User: A lone phenylalanine stands out in a largely acidic site on my target, a flavodoxin domain-containing protein from Actinomycetota.

Target sequence: MSLRILICFHSGEGQTAKVVDRMREVLEAAGCEVVVSQAGDDPSPEGFDGVIVGDSIHAGQHSRALKRWIARHGDALDASPVALFQVSLTSADSDEEHTAEAQQMVSRLLDATGLDPDLVAMFAGAIAFTRYGWLKRRMMAKIAAERTGGAEPDTSHDIEYTDWDEVEHFARDALAVFQHAG

Starting minibinder: QEEVRGFYLDKESGRAMAEIERDGKTTYVLLKDKSVEELKEFLEKHRDNIKVFIDTEEVPVEEAFKELDSR

The two are predicted to dock like this:
Amino acid sequence: MSLRILICFHSGEGQTAKVVDRMREVLEAAGCEVVVSQAGDDPSPEGFDGVIVGDSIHAGQHSRALKRWIARHGDALDASPVALFQVSLTSADSDEEHTAEAQQMVSRLLDATGLDPDLVAMFAGAIAFTRYGWLKRRMMAKIAAERTGGAEPDTSHDIEYTDWDEVEHFARDALAVFQHAG
Amino acid sequence: QEEVRGFYLDKESGRAMAEIERDGKTTYVLLKDKSVEELKEFLEKHRDNIKVFIDTEEVPVEEAFKELDSR
């Protein structure tokens, strides 16, 4: 019996949507029925065997749209196995203090919403230069240069820090959790 | 294959997460519905191979045992 999985997410600059697309591909290849929806479209989590919840972090905060969706559907989410992921540029830094800060942001989301996930992942995001106006592009080019030791980036293209193998592993781990919950 | 690499304790919420590494990739597992005794057993089992955090601060494993005992 194939599992029916909802992926509900919020994406500010598109990288979270790319992460979701890759997870969908992995899950569909494994035989799952996958429904993908943004939190703003208010999908119901009822009737799914598992729910993946994803957010993009901006200015150290989770999105209001995702928080509102979680709060609205609390009973159904409490009855379901849940895997949570967040995407942030901060997670491109692998040092222990940035990791602990990302963990604390997750804990604050769980406190604020009551979400009780079984799994959590923290993915590195991207710098979406091609979506920026000139001022933000200049500011973010400086930040990117600092991460690479001063080399000026080509801002005509986006820079991705996302580890796509990590994303695929998370999708498989979530599936395993959902299969055992059933 | 699968190794526990970290233990993260949030003082305000009381939540505990385990950092799991499998094939070089990291996922976090929320240690749900565990008694203080079960969390201590988990911590004792893995203490030689993990980093321990309370909130954002890396601490000696003894501080996590102390925090769990305060519950």
């Amino acid at each position: 019996m194939s599992l029916r999985i909802l992926i509900c997410f919020h994406s500010g600059e598109g990288q979270t949507a790319k992460v979701v697309d890759r997870m969908r591909e992995v899950l569909e290849a494994a035989g799952c029925e996958v429904v993908v929806s943004q939190a703003g479209d208010d999908p119901s989590p009822e009737g799914f065997d598992g729910v993946i919840v994803g957010d993009s972090i901006h200015a150290g905060q989770h999105s209001r749209a995702l928080k509102r969706w979680i709060a609205r559907h609390g009973d159904a989410l409490d009855a379901s196995p849940v895997a949570l992921f967040q995407v942030s540029l901060t997670s491109a830094d692998s040092d222990e203090e940035h990791t602990a800060e990302a963990q604390q942001m997750v804990s604050r989301l769980l406190d604020a919403t009551g979400l009780d996930p079984d799994l959590v992942a923290m993915f590195a995001g991207a710098i979406a230069f091609t979506r920026y106006g000139w001022l933000k592009r200049r500011m973010m080019a400086k930040i990117a240069a600092e991460r690479t030791g001063g080399a000026e980036p080509d801002t005509s293209h986006d820079i991705e820090y996302t580890d796509w193998d990590e994303v695929e592993h998370f999708a498989r781990d979530a599936l395993a959790v959902f299969q055992h919950a059933g | 294959q699968e190794e526990v690499r970290g233990f993260y304790l949030d003082k305000e919420s009381g939540r505990a997460m385990a950092e799991i590494e499998r094939d070089g990739k990291t996922t976090y597992v929320l240690l749900k519905d565990k008694s203080v005794e079960e969390l201590k057993e988990f911590l004792e089992k893995h203490r030689d191979n993990i980093k321990v955090f309370i909130d954002t601060e890396e601490v000696p494993v003894e501080e996590a045992f102390k925090e769990l005992d305060s519950r």

How do they fit together?

Reply: The structures are computed, as is every verdict on whether binding rises, falls or holds; nothing is measured. The binder's third strand pairs with the target through backbone hydrogen bonds, Y28 to target V120 and L30 to target D118, while binder T27 rests against that phenylalanine, F170. Replacements are always in the binder, and each mutant is compared with the baseline, the best design so far.

User: What does K25L+T56Q do?

Reply: K25 forms a salt bridge with target D163 and lies against D165, E166 and H169; T56 touches target A100, E101 and Q104. The pair is predicted to weaken binding. No reliable bound arrangement emerges, so contacts cannot explain the loss.

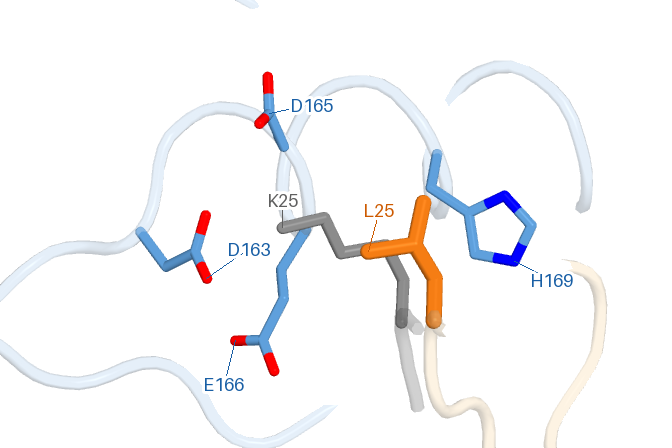
K25L beside target D163, D165, E166 and H169, with the old side chain gray, the new one orange and target residues blue. Here and below, any dashes link polar atoms that lie close in one sampled model; the text goes by what most predictions agree on, which may be fewer bonds.

User: And L30M?

Reply: Besides its backbone bond, L30 touches target D116 and P117. Methionine is predicted to be tolerated, leaving the baseline as it is. M30 keeps the bond and contacts target P117, D118 and V120, apparently an even trade.

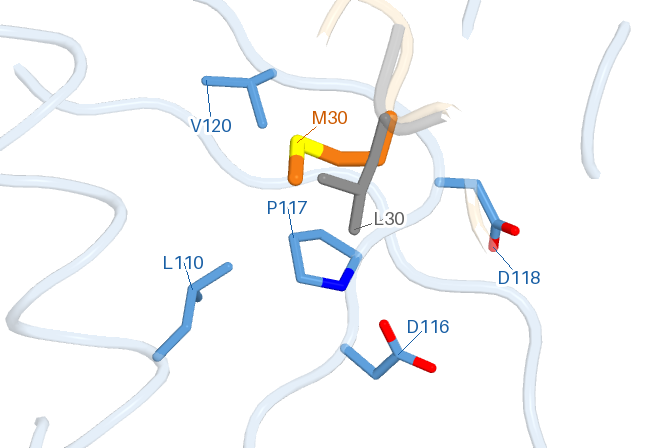
L30M near target D116, P117, D118 and V120.

User: What about K25Y+F53L?

Reply: K25 pairs with target D163, and F53, on the fourth strand, covers target E96 and A100. Predicted binding is about the same, and neither replacement is kept. Y25 retains the lysine's packing without its salt bridge, while L53 only grazes A100, suggesting that neither the bridge nor the F53 ring is essential.

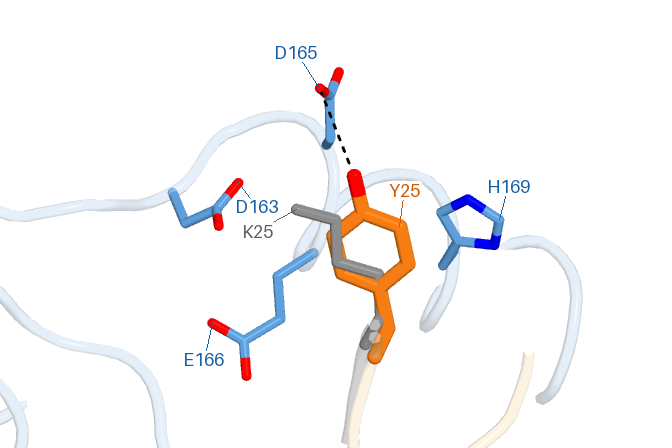
K25Y beside target D163, D165, E166 and H169.

User: How does E12N+K32L fare?

Reply: Both are loop positions. E12 sits near the like-charged target D111; K32 makes salt bridges to target D116 and D118 and hydrogen-bonds to the D116 backbone. The result is a large predicted loss, with no dependable placement of the binder. Removing a positive charge from between two acids is the likelier cause, though it is not isolated.

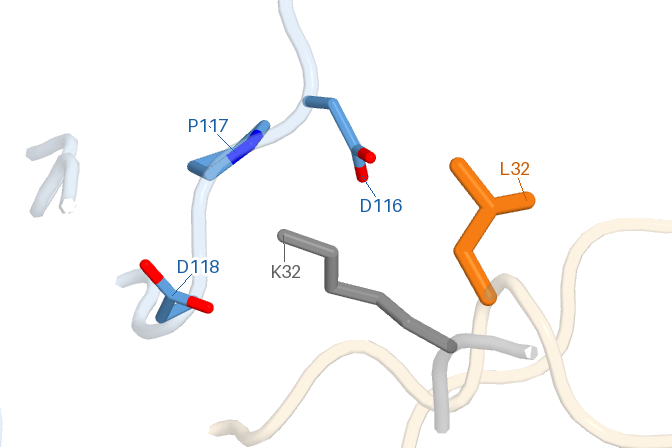
K32L near target D116, P117 and D118.

User: What happens with K25L+L30M?

Reply: K25 reaches target D163 along the helix bearing H169, and L30 meets target D116 and P117. This mutant is expected to enhance affinity and becomes the baseline. L25 lies against target D165, E166 and H169, and M30 extends to V120. Since L30M alone is neutral, leucine seems to make the difference here, perhaps by fitting the nonpolar portions of those polar side chains.

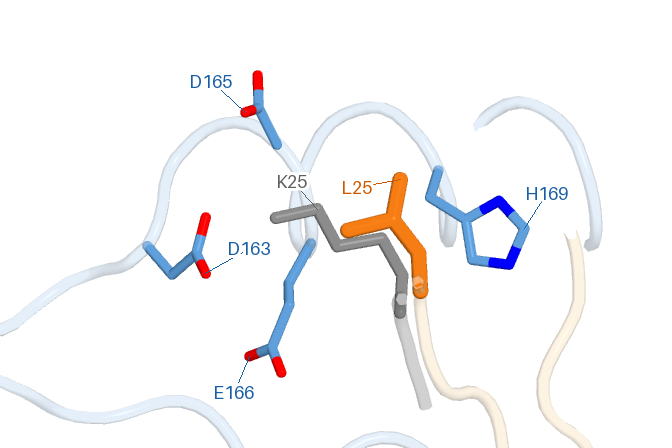
K25L with target D163, D165, E166 and H169.

User: And M30L+D55A?

Reply: M30 contacts target P117, D118 and V120, while loop residue D55 just brushes target A100, Q103 and Q104. Predicted binding is weaker. A55 remains marginal, but L30 loses V120 and, in this model, the backbone bond to D118. Methionine may matter more now that L25 is present, although D55A could contribute.

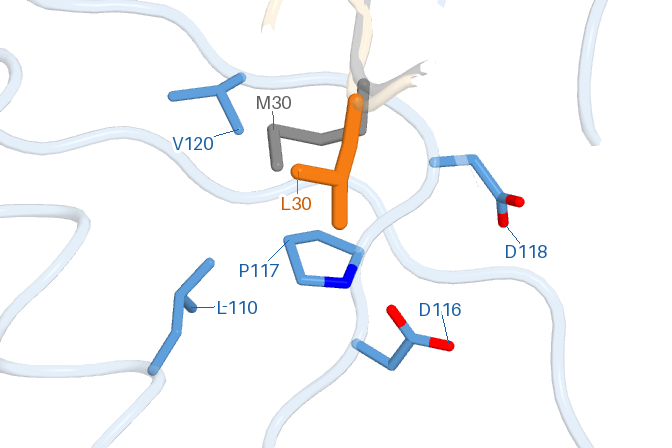
M30L near target D116, P117, D118 and V120.

User: What does R15Q+D55E give?

Reply: R15, on the second strand, leans on target L110, hydrogen-bonds to its backbone and forms a salt bridge with D111. D55 hardly reaches the target. The mutant is expected to reduce affinity sharply, and its bound position is uncertain. Glutamine lacks arginine's charge and reach, a plausible cause, though D55E may share the blame.

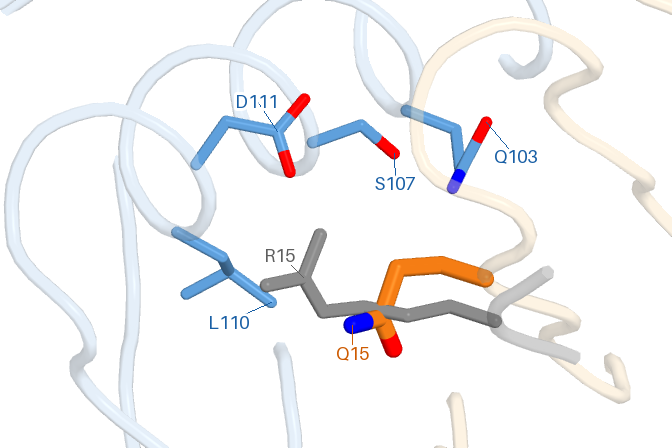
R15Q beside target S107, L110 and D111.

User: How about Y28W+M30L?

Reply: Y28 lies against target V120 and M122, and M30 also touches V120. Together the replacements are predicted to be damaging. W28 keeps its backbone bond and adds target T99, but L30 again gives up V120 and the D118 bond. That recurring loss may be responsible, so tryptophan cannot be judged separately.

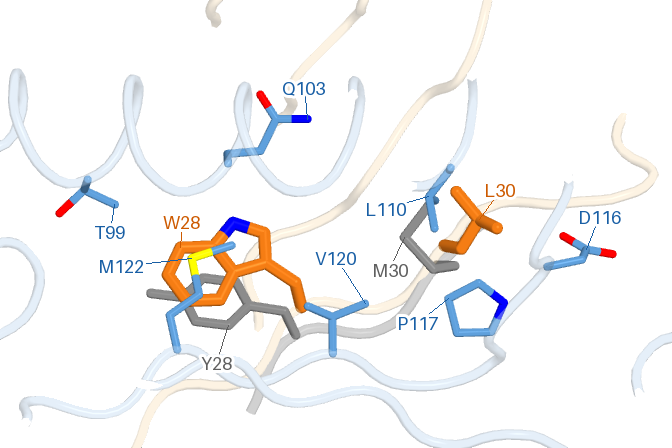
Y28W+M30L among target T99, D116, P117, V120 and M122.

User: And D10F+F53M?

Reply: D10, on the first strand, hydrogen-bonds to target S107 but sits near the acidic D111; F53 touches target E96 and A100. Predicted binding is essentially unchanged, so the baseline stays. F10 rests on S107, and M53 finds no lasting contact. Relief of charge repulsion may offset the lost interactions.

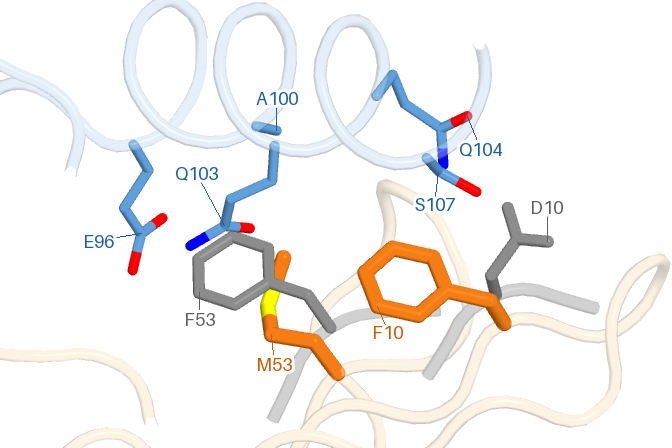
D10F+F53M near target E96, A100 and S107.

User: What comes of R15S+R22Y?

Reply: R15 holds target L110 and D111. R22, on the same strand, touches target H169 and forms a salt bridge with D173. Predicted binding is far weaker, and no trustworthy complex appears. Stripping two positive charges from opposite an acidic surface is probably costly, but their shares are unknown.

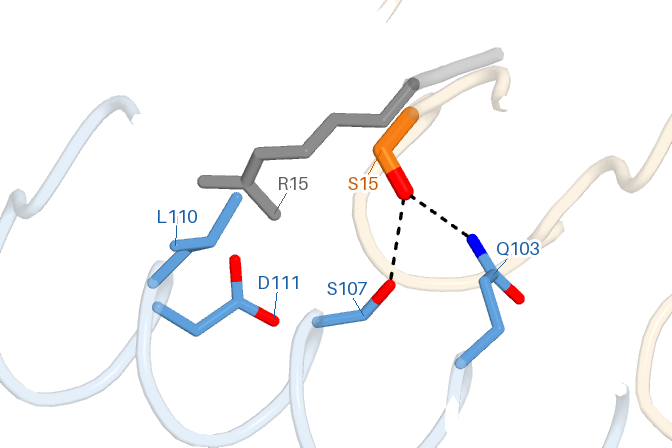
R15S beside target S107, L110 and D111.

User: What about Y8L+R22E?

Reply: Y8, on the first strand, spans target T99, A100 and Q103, while R22 pairs with target D173. This is a predicted loss. L8 touches only Q103, and E22 hydrogen-bonds to target H169 without bridging to D173. Reduced packing, an acid placed near another acid, or both could account for it.

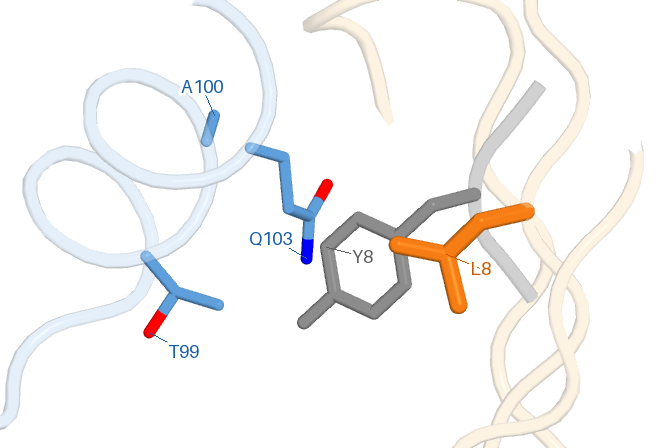
Y8L near target T99, A100 and Q103.

User: And T56Q alone?

Reply: T56 sits in a loop against target A100, E101 and Q104. Glutamine is predicted to strengthen binding and joins the baseline. Q56 touches A100, Q103 and Q104, so its longer polar side chain may fit this helix better, even as binder Y8 and M17 lose some packing. Yet K25L+T56Q is a predicted loss with L30 in place, which suggests that the benefit depends on M30.

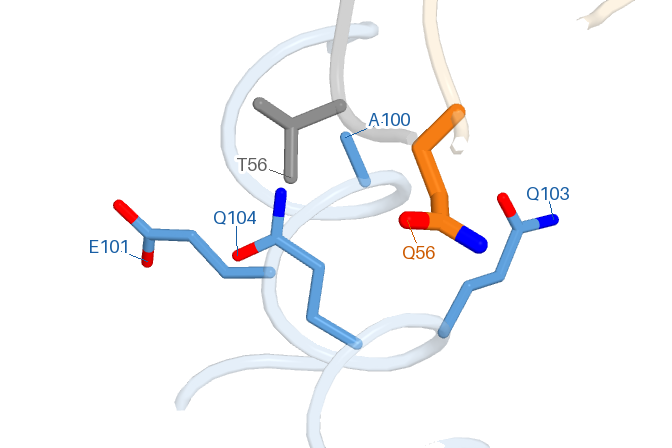
T56Q beside target A100, E101, Q103 and Q104.

User: How does R15K+V29R do?

Reply: R15 engages target L110 and D111, and V29, on the pairing strand, meets target L119. The mutant is predicted to be severely damaging, with no clear binding geometry. Lysine keeps the charge but may not reproduce arginine's hydrogen bonding, and R29 puts a charge where a hydrophobic contact was. Either could be responsible.

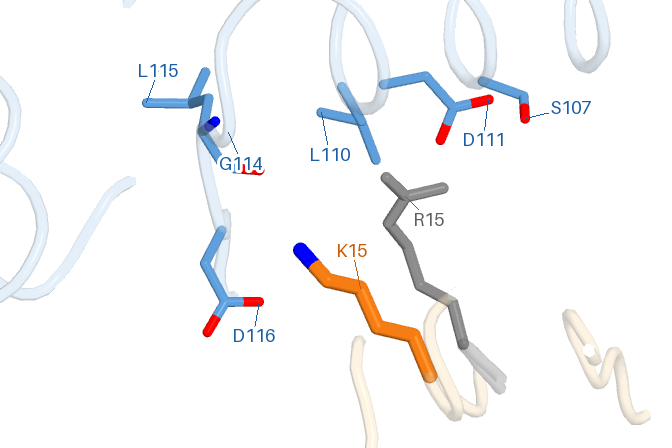
R15K near target S107, L110, D111 and D116.

User: And M17L+R22I?

Reply: M17, on the second strand, has no persistent target contact; R22 touches target H169 and pairs with D173. A large predicted loss follows. I22 keeps H169 without the salt bridge, and L17 skims target V120. Binder T27 also loses target F170, and binder M30 loses V120, hinting that the pairing strand sits less snugly.

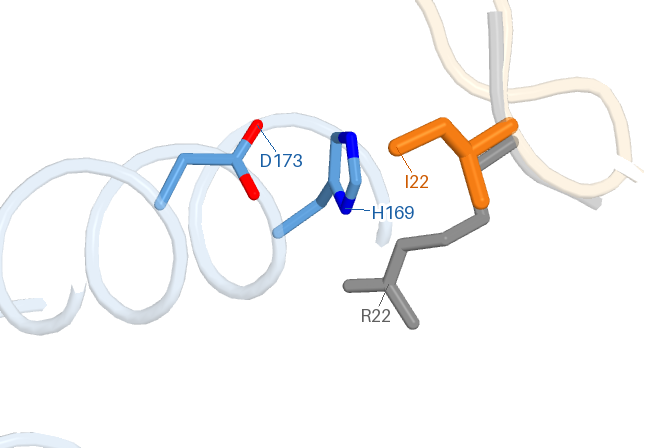
R22I with target H169 and D173.

User: What does R22K+K51R do?

Reply: R22 bridges to target D173, and K51, on the fourth strand, to target E96. The exchange is predicted to be advantageous, and both replacements enter the baseline. R51 keeps the E96 bridge, while K22 touches target H169 without bridging to D173. The contacts do not explain the gain, but they suggest that the D173 bridge itself is dispensable.

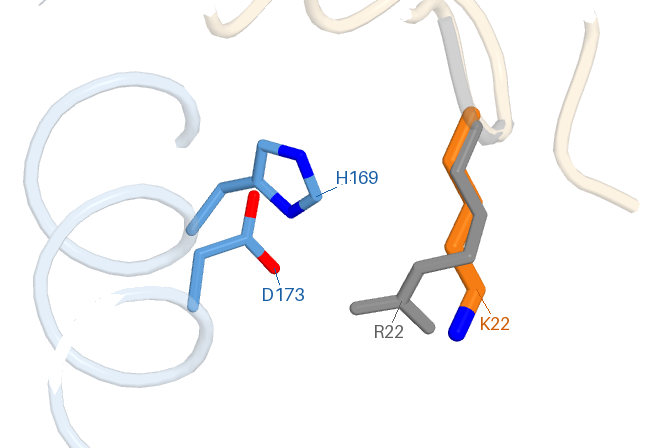
R22K with target H169 and D173.

User: How about R15H+K32Y?

Reply: R15 contacts target S107, L110 and D111, and K32 grips target D116 and D118. The pair is expected to reduce affinity greatly, leaving the binder's placement unresolved. Tyrosine and the mostly neutral histidine probably cannot stand in for those salt bridges.

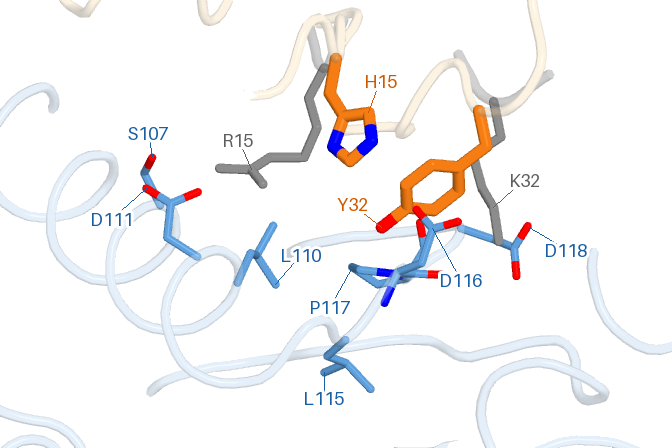
R15H+K32Y laid onto the baseline's pose, near target S107, L110, D111, D116 and D118.

User: And Y28F+M30W?

Reply: Both residues make the strand's backbone bonds. Y28 also hydrogen-bonds to target Q103 and touches V120 and M122, while M30 fits against target P117, D118 and V120. Predicted binding is much weaker, with no credible complex to inspect. Bulky tryptophan may disrupt the pairing, or the missing tyrosine hydroxyl may matter.

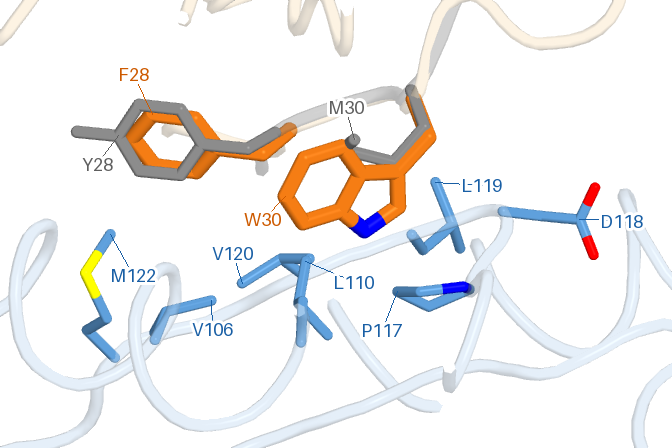
Y28F+M30W laid onto the baseline's pose, near target P117, D118, V120 and M122.

User: What happens with Y8H+E58R?

Reply: Y8 now touches only target Q103, and loop residue E58 lies near the like-charged target E96. This mutant is a predicted gain and becomes the baseline. H8 scarcely reaches Q103, while R58 joins binder R51 in bridging to E96. Turning repulsion into attraction is the likely reason, though neither replacement appears alone.

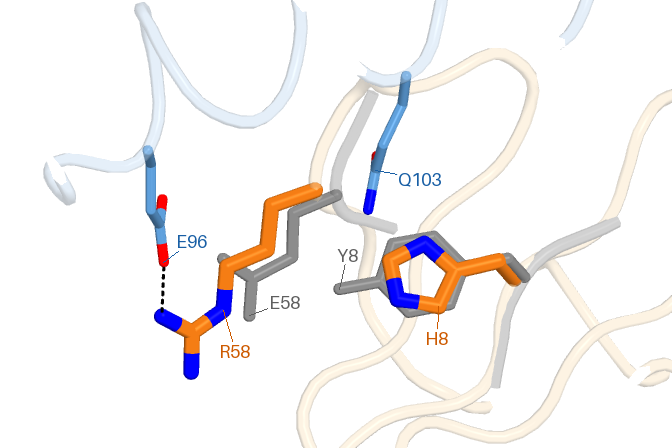
Y8H+E58R beside target E96 and Q103.

User: Which design is best overall?

Reply: This latest baseline, carrying Y8H+R22K+K25L+L30M+K51R+T56Q+E58R. Its predicted binding is far stronger than the starting design's, and its interface is modelled with confidence.

Final sequence: QEEVRGFHLDKESGRAMAEIEKDGLTTYVMLKDKSVEELKEFLEKHRDNIRVFIDQERVPVEEAFKELDSR

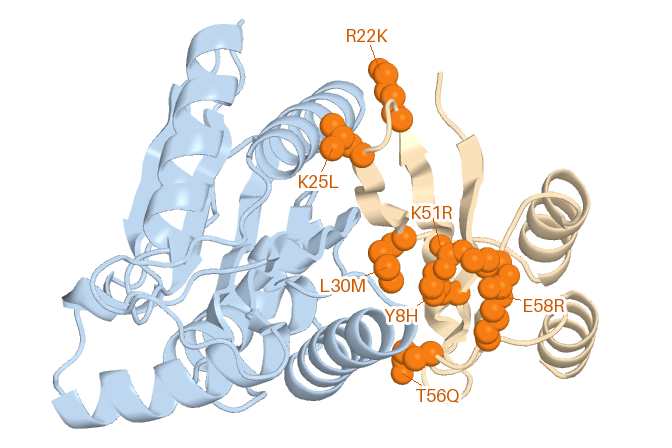
The final complex, with the target pale blue, the binder pale orange and side chains that differ from the start as orange spheres.

User: So what does this target want from a binder?

Reply: The predictions favor a strand that pairs with the backbone of target D118 and V120. Along it, binder T27 meets target F170 and hydrogen-bonds to H169 and D173, aromatic Y28 covers target V120 and M122, hydrophobic V29 meets target L119, and flexible M30 lies on target P117. With M30 present, they also favor leucine at binder position 25 and glutamine at 56, each against a target helix.

Around that strand, they favor positive side chains facing the target's acids: R15 at D111, K32 at D116 and D118, and R51 and R58 at E96. Binder position 22 also appears to prefer a positive residue, even without a salt bridge, whereas positions 10 and 53 look permissive.

They argue against replacing R15 or K32, making position 22 neutral or acidic, returning to leucine at 30, or putting a charge at 29 or a bulky ring at 30. Those warnings come from paired replacements, so blame on any single position remains an inference.